A helical minibinder against a DUF1573 domain-containing protein

The surface that the binder covered was made mostly of loops, with small contributions from a helix and a strand. Prolines, leucine and isoleucine lay there among charged and polar side chains. It belonged to a DUF1573 domain-containing protein from Bacteroidota, and the sequence used may represent only one domain. All structures and outcomes described here were computed, and none was measured at the bench.

Target sequence: MMKSILVTLALMLTVTAVSAQEVSQKKEMDEKMNGPSITFKTVLHEYGDIYKGGDGTFNFVFTNTGNEPLILSKPRSSCGCTVPSWPKEPILPGEDSKIKVTYNTSKIGAFNKTVTVYSNAKNKASIVLRIKGKVVAKPAEALPEKKTSTGAAPINK

Starting binder sequence: DEFEEEVRKFFKAMEYVIRKQEEIIERARRRGSATEAELRRFRRLARFMRMIMEDLGELIREYLRQQ

The starting binder had 67 residues, and the prediction could not place it on the target with confidence. At each step a script made one or two replacements in the binder, and the variant was compared with the working design, meaning the best obtained up to then.

The first step changed arginine 31 to glutamine in the binder's first helix and arginine 44 to tyrosine in its second. The variant was predicted to bind worse. Two positive charges had been removed, but neither version had a reliable position on the target, so no contacts could explain the difference. The starting sequence remained the working design.

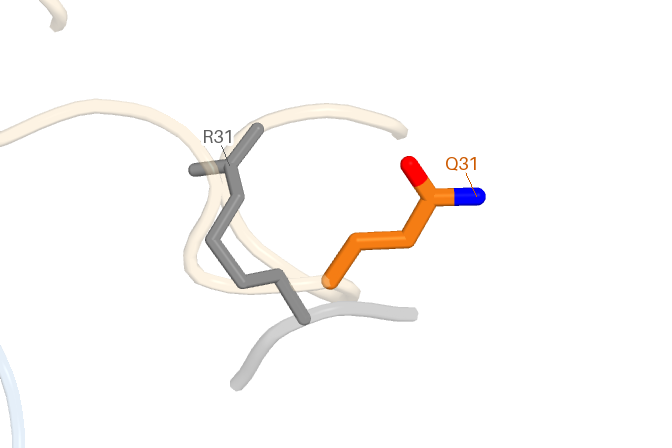
Arginine 31 to glutamine, with the old side chain in gray and the new one in orange; target residues, blue in these close-ups, are too distant to appear here. The close-ups each come from a single predicted structure, whose polar contacts are dashed; the text follows the consensus of the predictions, so the two can differ.

Lysine 9 to glycine, in the first helix, came next, and predicted binding was greatly improved. The binder now took up a defined position, with Gly9 just grazing the target's Glu89. So faint a contact could hardly account for the gain, and glycine usually destabilizes a helix. Removing the long lysine side chain may have let the helix approach the target more closely, although there was no earlier binding mode to compare. This variant became the working design.

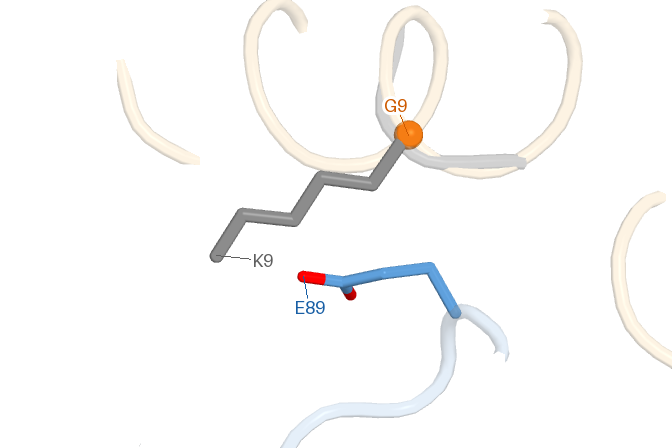
Lysine 9 to glycine, shown with the target's Glu89.

When phenylalanine 10 to serine was combined with glutamate 23 to lysine, both in the first helix, the modelled interface deteriorated sharply. Phe10 had rested against the target's Lys88, Glu89 and Pro90, whereas Glu23 had made no consistent contact, and the variant could no longer be placed reliably. An aromatic ring can cover a proline and the hydrocarbon stems of charged residues, which serine is too small and polar to do. Loss of the ring was a plausible cause, but the charge reversal at position 23 may have contributed.

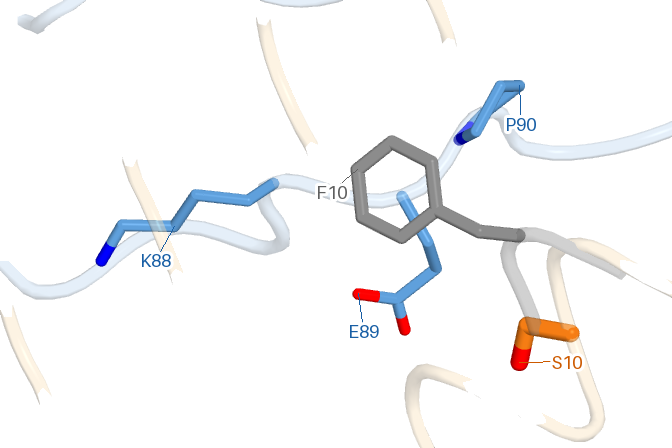
Phenylalanine 10 to serine, beside Lys88, Glu89 and Pro90 of the target.

Aspartate 55 to phenylalanine, in the second helix, came out far behind in the prediction. The aspartate had made only glancing contact with the target's Ile71 and Lys88, yet without it the binding mode became uncertain. Its negative charge may have complemented the lysine, or the gap may have been too narrow for a ring.

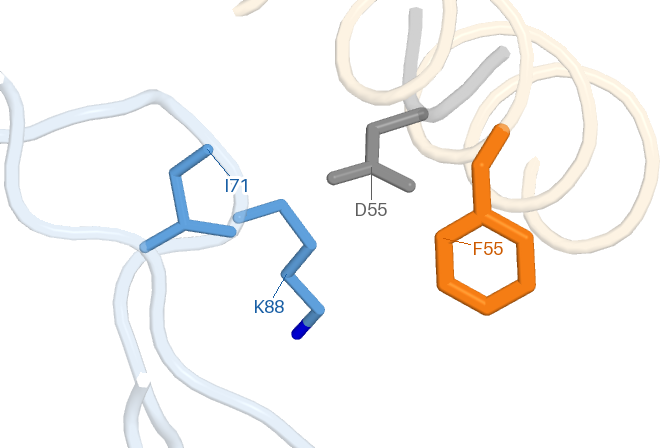
Aspartate 55 to phenylalanine, with the target's Ile71 and Lys88.

One turn farther along that helix, leucine 59 to phenylalanine was predicted to bind much worse. Leu59 had lain against the target's Lys88, and the variant had no dependable placement. Both side chains are hydrophobic, so shape was the likelier problem: a branched leucine may have fitted along the lysine's stem more easily than a larger, flat ring.

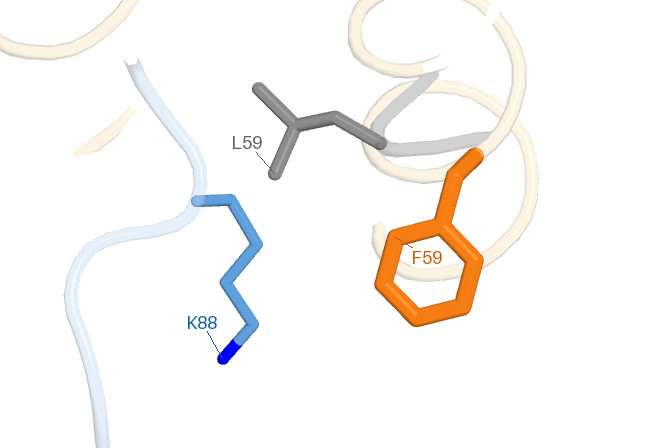
Leucine 59 to phenylalanine, next to Lys88 of the target.

With glutamate 23 to asparagine, predicted binding was reduced. Neither side chain touched the target consistently, although the binder shifted on the surface, so direct contacts did not explain the result. Asparagine is less favorable in a helix than glutamate, and like the earlier lysine it removed a negative charge. Either change might have acted indirectly.

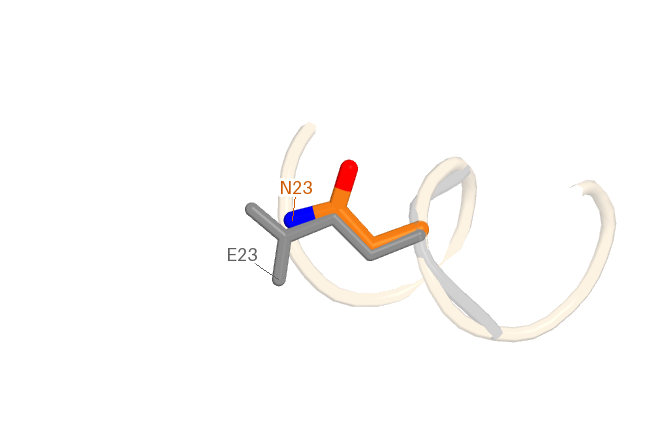
Glutamate 23 to asparagine, with no target residue near enough to be drawn.

The replacement of isoleucine 52 with asparagine, in the second helix, made the modelled interface much poorer. Ile52 had packed against the target's Pro90, and the variant lost its defined position. A proline ring offers a nonpolar surface with nothing to satisfy an amide's hydrogen-bonding groups, which probably made asparagine a poor partner.

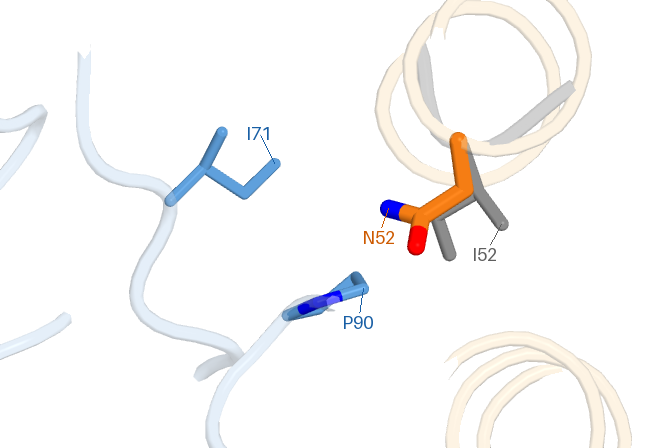
Isoleucine 52 to asparagine, shown with the target's Ile71 and Pro90.

The following step paired glutamate 6 to lysine, in the first helix, with isoleucine 52 to threonine. Predicted binding fell steeply. Glu6 had sat close to the like charge of the target's Glu89, so lysine might have been expected to help, but no reliable complex emerged. Threonine keeps the branching of isoleucine while being smaller and more polar, and it may have covered the target's Pro90 poorly. That reading agreed with the asparagine result, though the two replacements could not be judged separately.

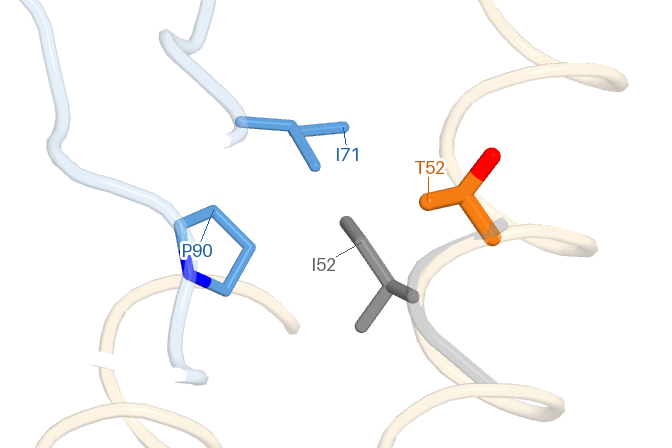
Isoleucine 52 to threonine, near Ile71 and Pro90 of the target.

Lysine 12 to arginine and tyrosine 16 to phenylalanine were made together in the first helix, and the variant was predicted to bind far worse. Lys12 had leaned on the target's Leu92 and formed a salt bridge with its Glu95, while Tyr16 had covered Pro69, Leu92 and Pro93 of the target. The charge and the aromatic ring were both preserved, yet the binder's placement became uncertain. This step alone could not show which replacement was responsible.

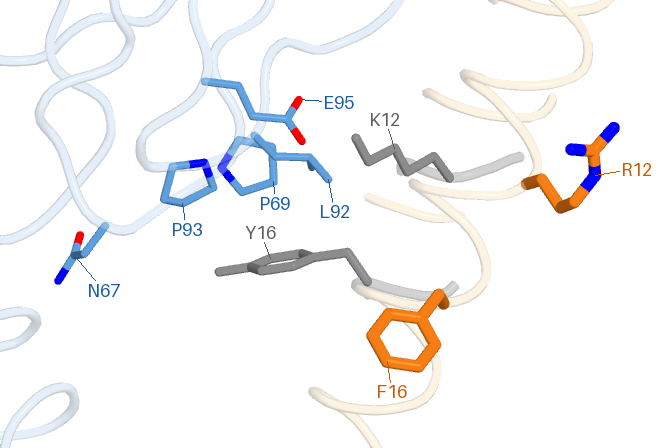
Lysine 12 to arginine and tyrosine 16 to phenylalanine, with the target's Asn67, Pro69, Leu92, Pro93 and Glu95.

Glutamate 6 to glutamine, made alone, fell well behind in the prediction. Glutamine has almost the same shape as glutamate and should have eased any repulsion from the target's Glu89, but the variant found no settled position. The contacts did not account for this. The glutamate may have been useful in another way, perhaps by stabilizing the start of its helix, where negative charge is often favorable.

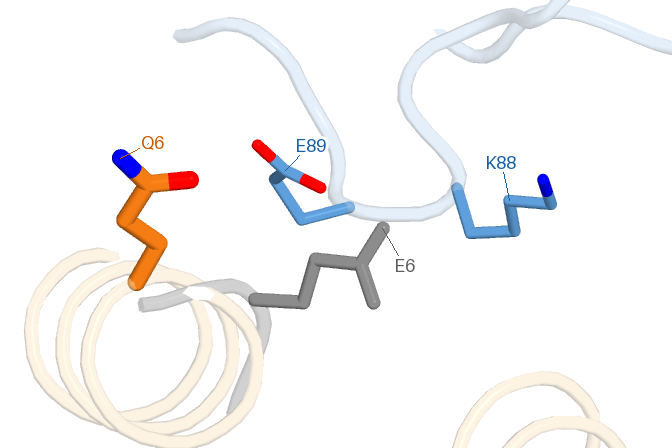
Glutamate 6 to glutamine, beside the target's Lys88 and Glu89.

Glutamate 6 to tyrosine was then joined with phenylalanine 10 to tyrosine, and the modelled interface deteriorated. The binder stayed on the target in a shifted position. Tyr6 packed against the target's Lys88 and Glu89, and Tyr10 kept the contacts of the phenylalanine while adding a hydrogen bond to the backbone of Lys88. The added contacts brought no net benefit, possibly because of the shift or the loss of Glu6, and the working design still differed from the start only by Gly9.

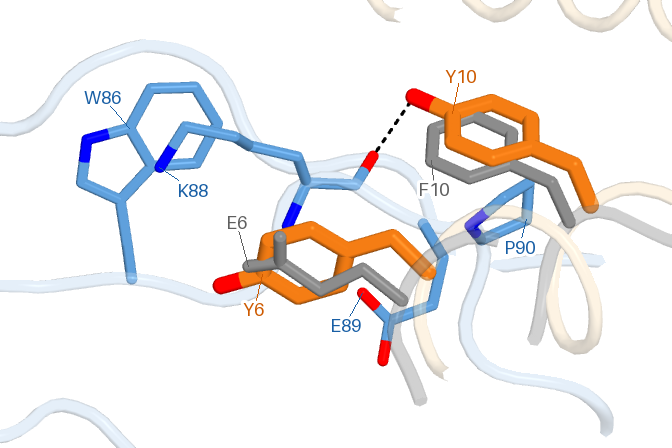
Glutamate 6 to tyrosine and phenylalanine 10 to tyrosine, with Trp86, Lys88, Glu89 and Pro90 of the target.

For tyrosine 16 to glutamate, the prediction was of much worse binding. The ring that had spread over the target's Pro69, Leu92 and Pro93 was gone, and the binder could not be located with confidence. A charged carboxylate is costly to strip of water and probably gained little in return on this nonpolar patch.

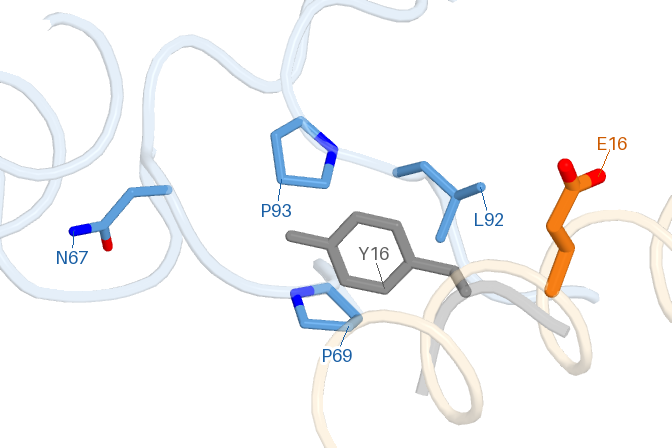
Tyrosine 16 to glutamate, shown with the target's Asn67, Pro69, Leu92 and Pro93.

Phenylalanine 48 to tyrosine, in the second helix, was predicted to bind better. Phe48 had packed against the target's Glu68, Pro69 and Ile71. As the binder shifted, Tyr48 lost the Ile71 contact, kept those with Glu68 and Pro69, and formed a hydrogen bond to Glu68. Tyrosine seemed well suited to a place where a proline adjoins an acidic residue, since its ring can cover the former while its hydroxyl engages the latter. The working design now carried Gly9 and Tyr48.

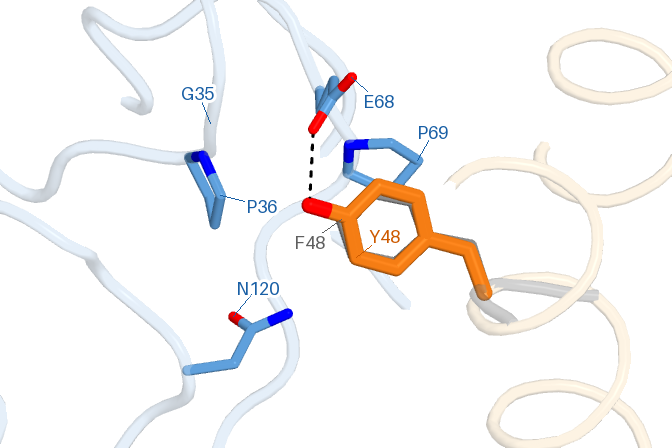
Phenylalanine 48 to tyrosine, among Gly35, Pro36, Glu68, Pro69 and Asn120 of the target.

On this background, lysine 12 to tyrosine greatly reduced predicted binding. The lysine had served two purposes, laying its stem on the target's Leu92 and pairing its charged tip with Glu95. Tyrosine could supply nonpolar surface but no positive charge, and the loss of the salt bridge may explain why the variant had no clear binding mode.

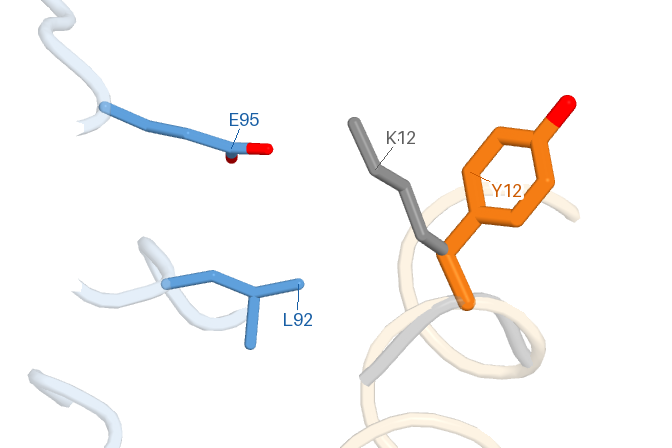
Lysine 12 to tyrosine, with the target's Leu92 and Glu95.

Leucine 59 to tyrosine came out behind in the prediction. Like the leucine, Tyr59 lay against the target's Lys88, but the binder moved and the new residue gained no further partner. Together with the phenylalanine result, this suggested that an aromatic ring fitted here less well than leucine.

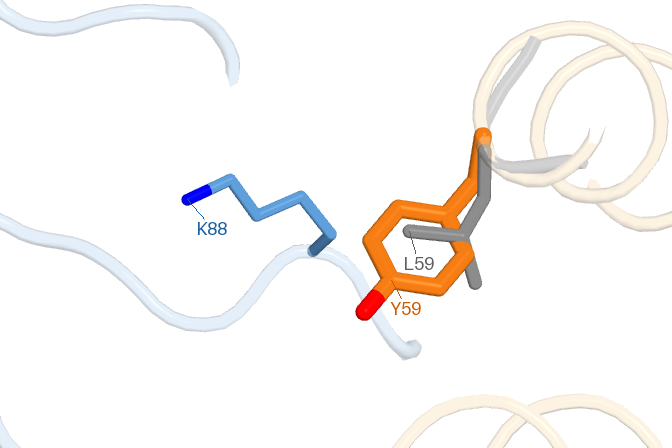
Leucine 59 to tyrosine, beside the target's Lys88.

After the replacement of glutamate 6 with arginine, the modelled interface was far poorer. Arginine could in principle have turned the like-charge encounter with the target's Glu89 into a salt bridge, but the binder's position became unreliable instead. As with glutamine, the contacts offered no explanation.

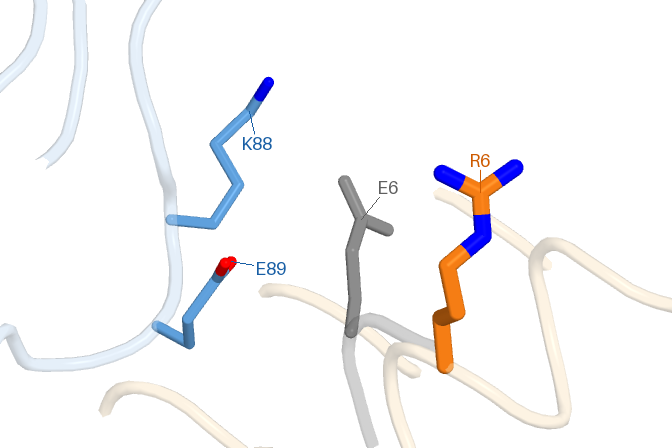
Glutamate 6 to arginine, near Lys88 and Glu89 of the target.

Tyrosine 16 to phenylalanine, this time on its own, was predicted to bind much worse. Phenylalanine should have been able to cover the target's Pro69, Leu92 and Pro93, yet no well-defined complex was found. Only the hydroxyl had been removed, which pointed to a role for that group beyond the packing seen so far. This replacement might therefore have been enough to sink the earlier variant that also carried Arg12.

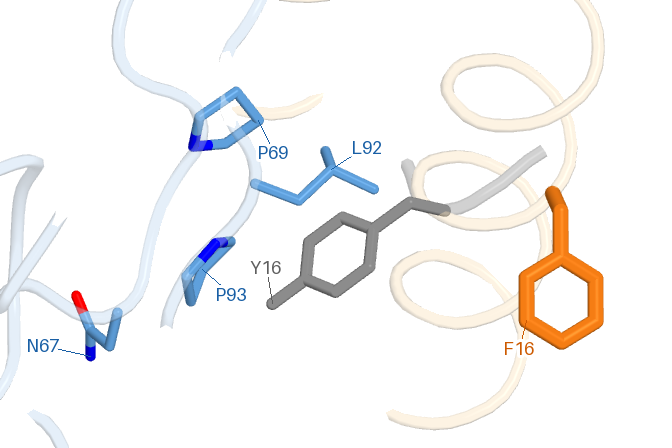
Tyrosine 16 to phenylalanine, with Asn67, Pro69, Leu92 and Pro93 of the target.

Glutamate 6 to leucine together with arginine 44 to tryptophan lowered predicted binding by a wide margin. Arg44 had packed against the target's Glu68 and formed a salt bridge with it, an interaction that tryptophan cannot make. Glu6 had again been removed from beside the target's Glu89. Either loss could have left the variant without a dependable placement, and their effects were not separated.

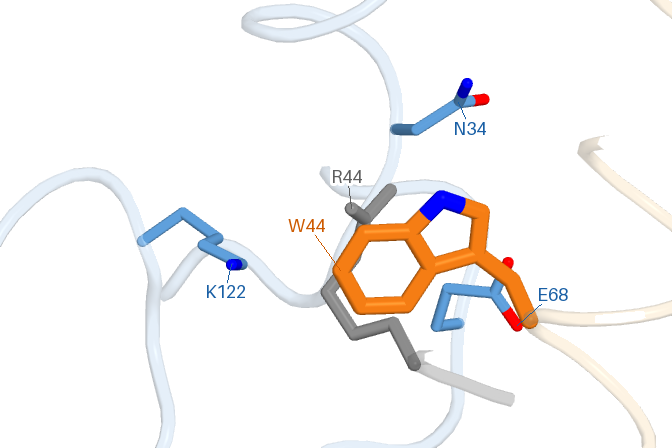
Arginine 44 to tryptophan, shown with the target's Asn34, Glu68 and Lys122.

Lysine 12 to arginine was then combined with valine 17 to isoleucine, both in the first helix, and the modelled interface improved. Arg12 kept the packing on the target's Leu92 and the salt bridge with Glu95. Val17 had only brushed the target's Pro69, whereas Ile17, longer by one carbon, packed against it. The binder shifted, bringing its Tyr48 onto the target's Pro36 and its Ile52 onto Ile71, although its Arg44 also came near the like charge of the target's Lys122. Fuller nonpolar contact was a reasonable explanation, but neither replacement had been tested alone. Both were carried forward.

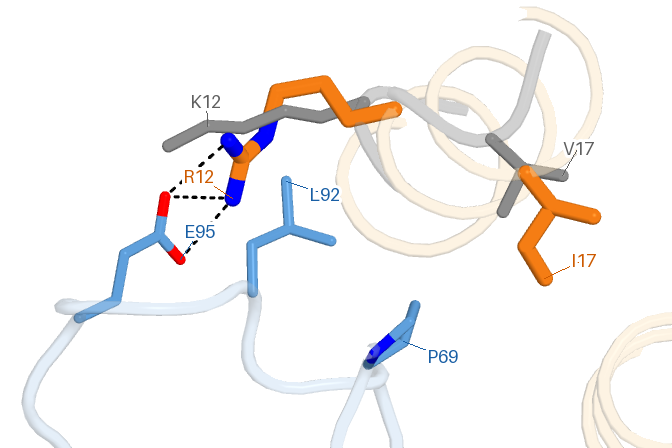
Lysine 12 to arginine and valine 17 to isoleucine, with the target's Pro69, Leu92 and Glu95.

That variant was the best of the run. It carried Gly9, Arg12, Ile17 and Tyr48, had a confidently modelled interface, and was predicted to bind far better than the starting design.

Final binder sequence: DEFEEEVRGFFRAMEYIIRKQEEIIERARRRGSATEAELRRFRRLARYMRMIMEDLGELIREYLRQQ

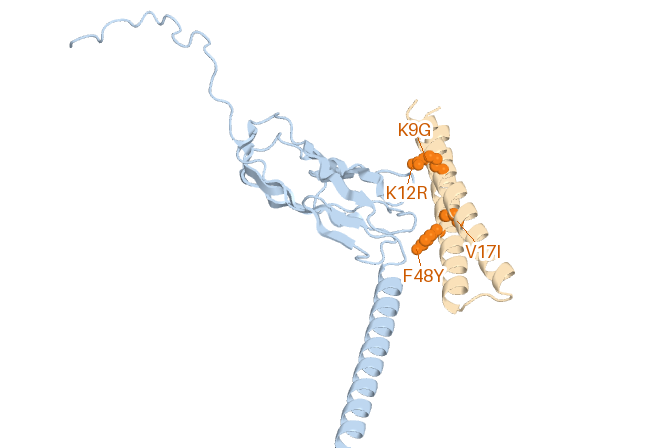
The whole final complex, with the target in pale blue, the binder in pale orange and the side chains that differ from the start as orange spheres.

On this target, the predictions favored nonpolar cover for the exposed prolines and their aliphatic neighbors. In the final model the binder's Phe10, Ala13 and Ile52 met the target's Pro90, its Tyr16, Ile17 and Tyr48 met Pro69, and its Tyr48, Met51 and Ile52 met Ile71. Tyrosine was preferred to phenylalanine at binder positions 16 and 48, where packing came with a hydrogen bond. Tyr48 bonded to the target's Glu68, and Tyr16 to the backbone of the target's Asn67, which may explain why its hydroxyl mattered.

Around this core, the models placed positive side chains opposite the target's acidic residues. Lysine or arginine at binder position 12 paired with Glu95, the binder's Arg41 and Arg44 with Glu68, and its Arg40 with Glu31, although positions 40 and 41 were never varied. The predictions also favored glycine over lysine at binder position 9, and keeping Glu6 despite the negative charge nearby. They weighed against small polar residues at positions 10 and 52, though the serine was tested only in a pair, against glutamate at 16, and against aromatic rings at 12, 55 and 59. The favored binder laid hydrophobic side chains on the target's proline-bearing loops and placed its hydroxyls and positive charges where the target offered them partners.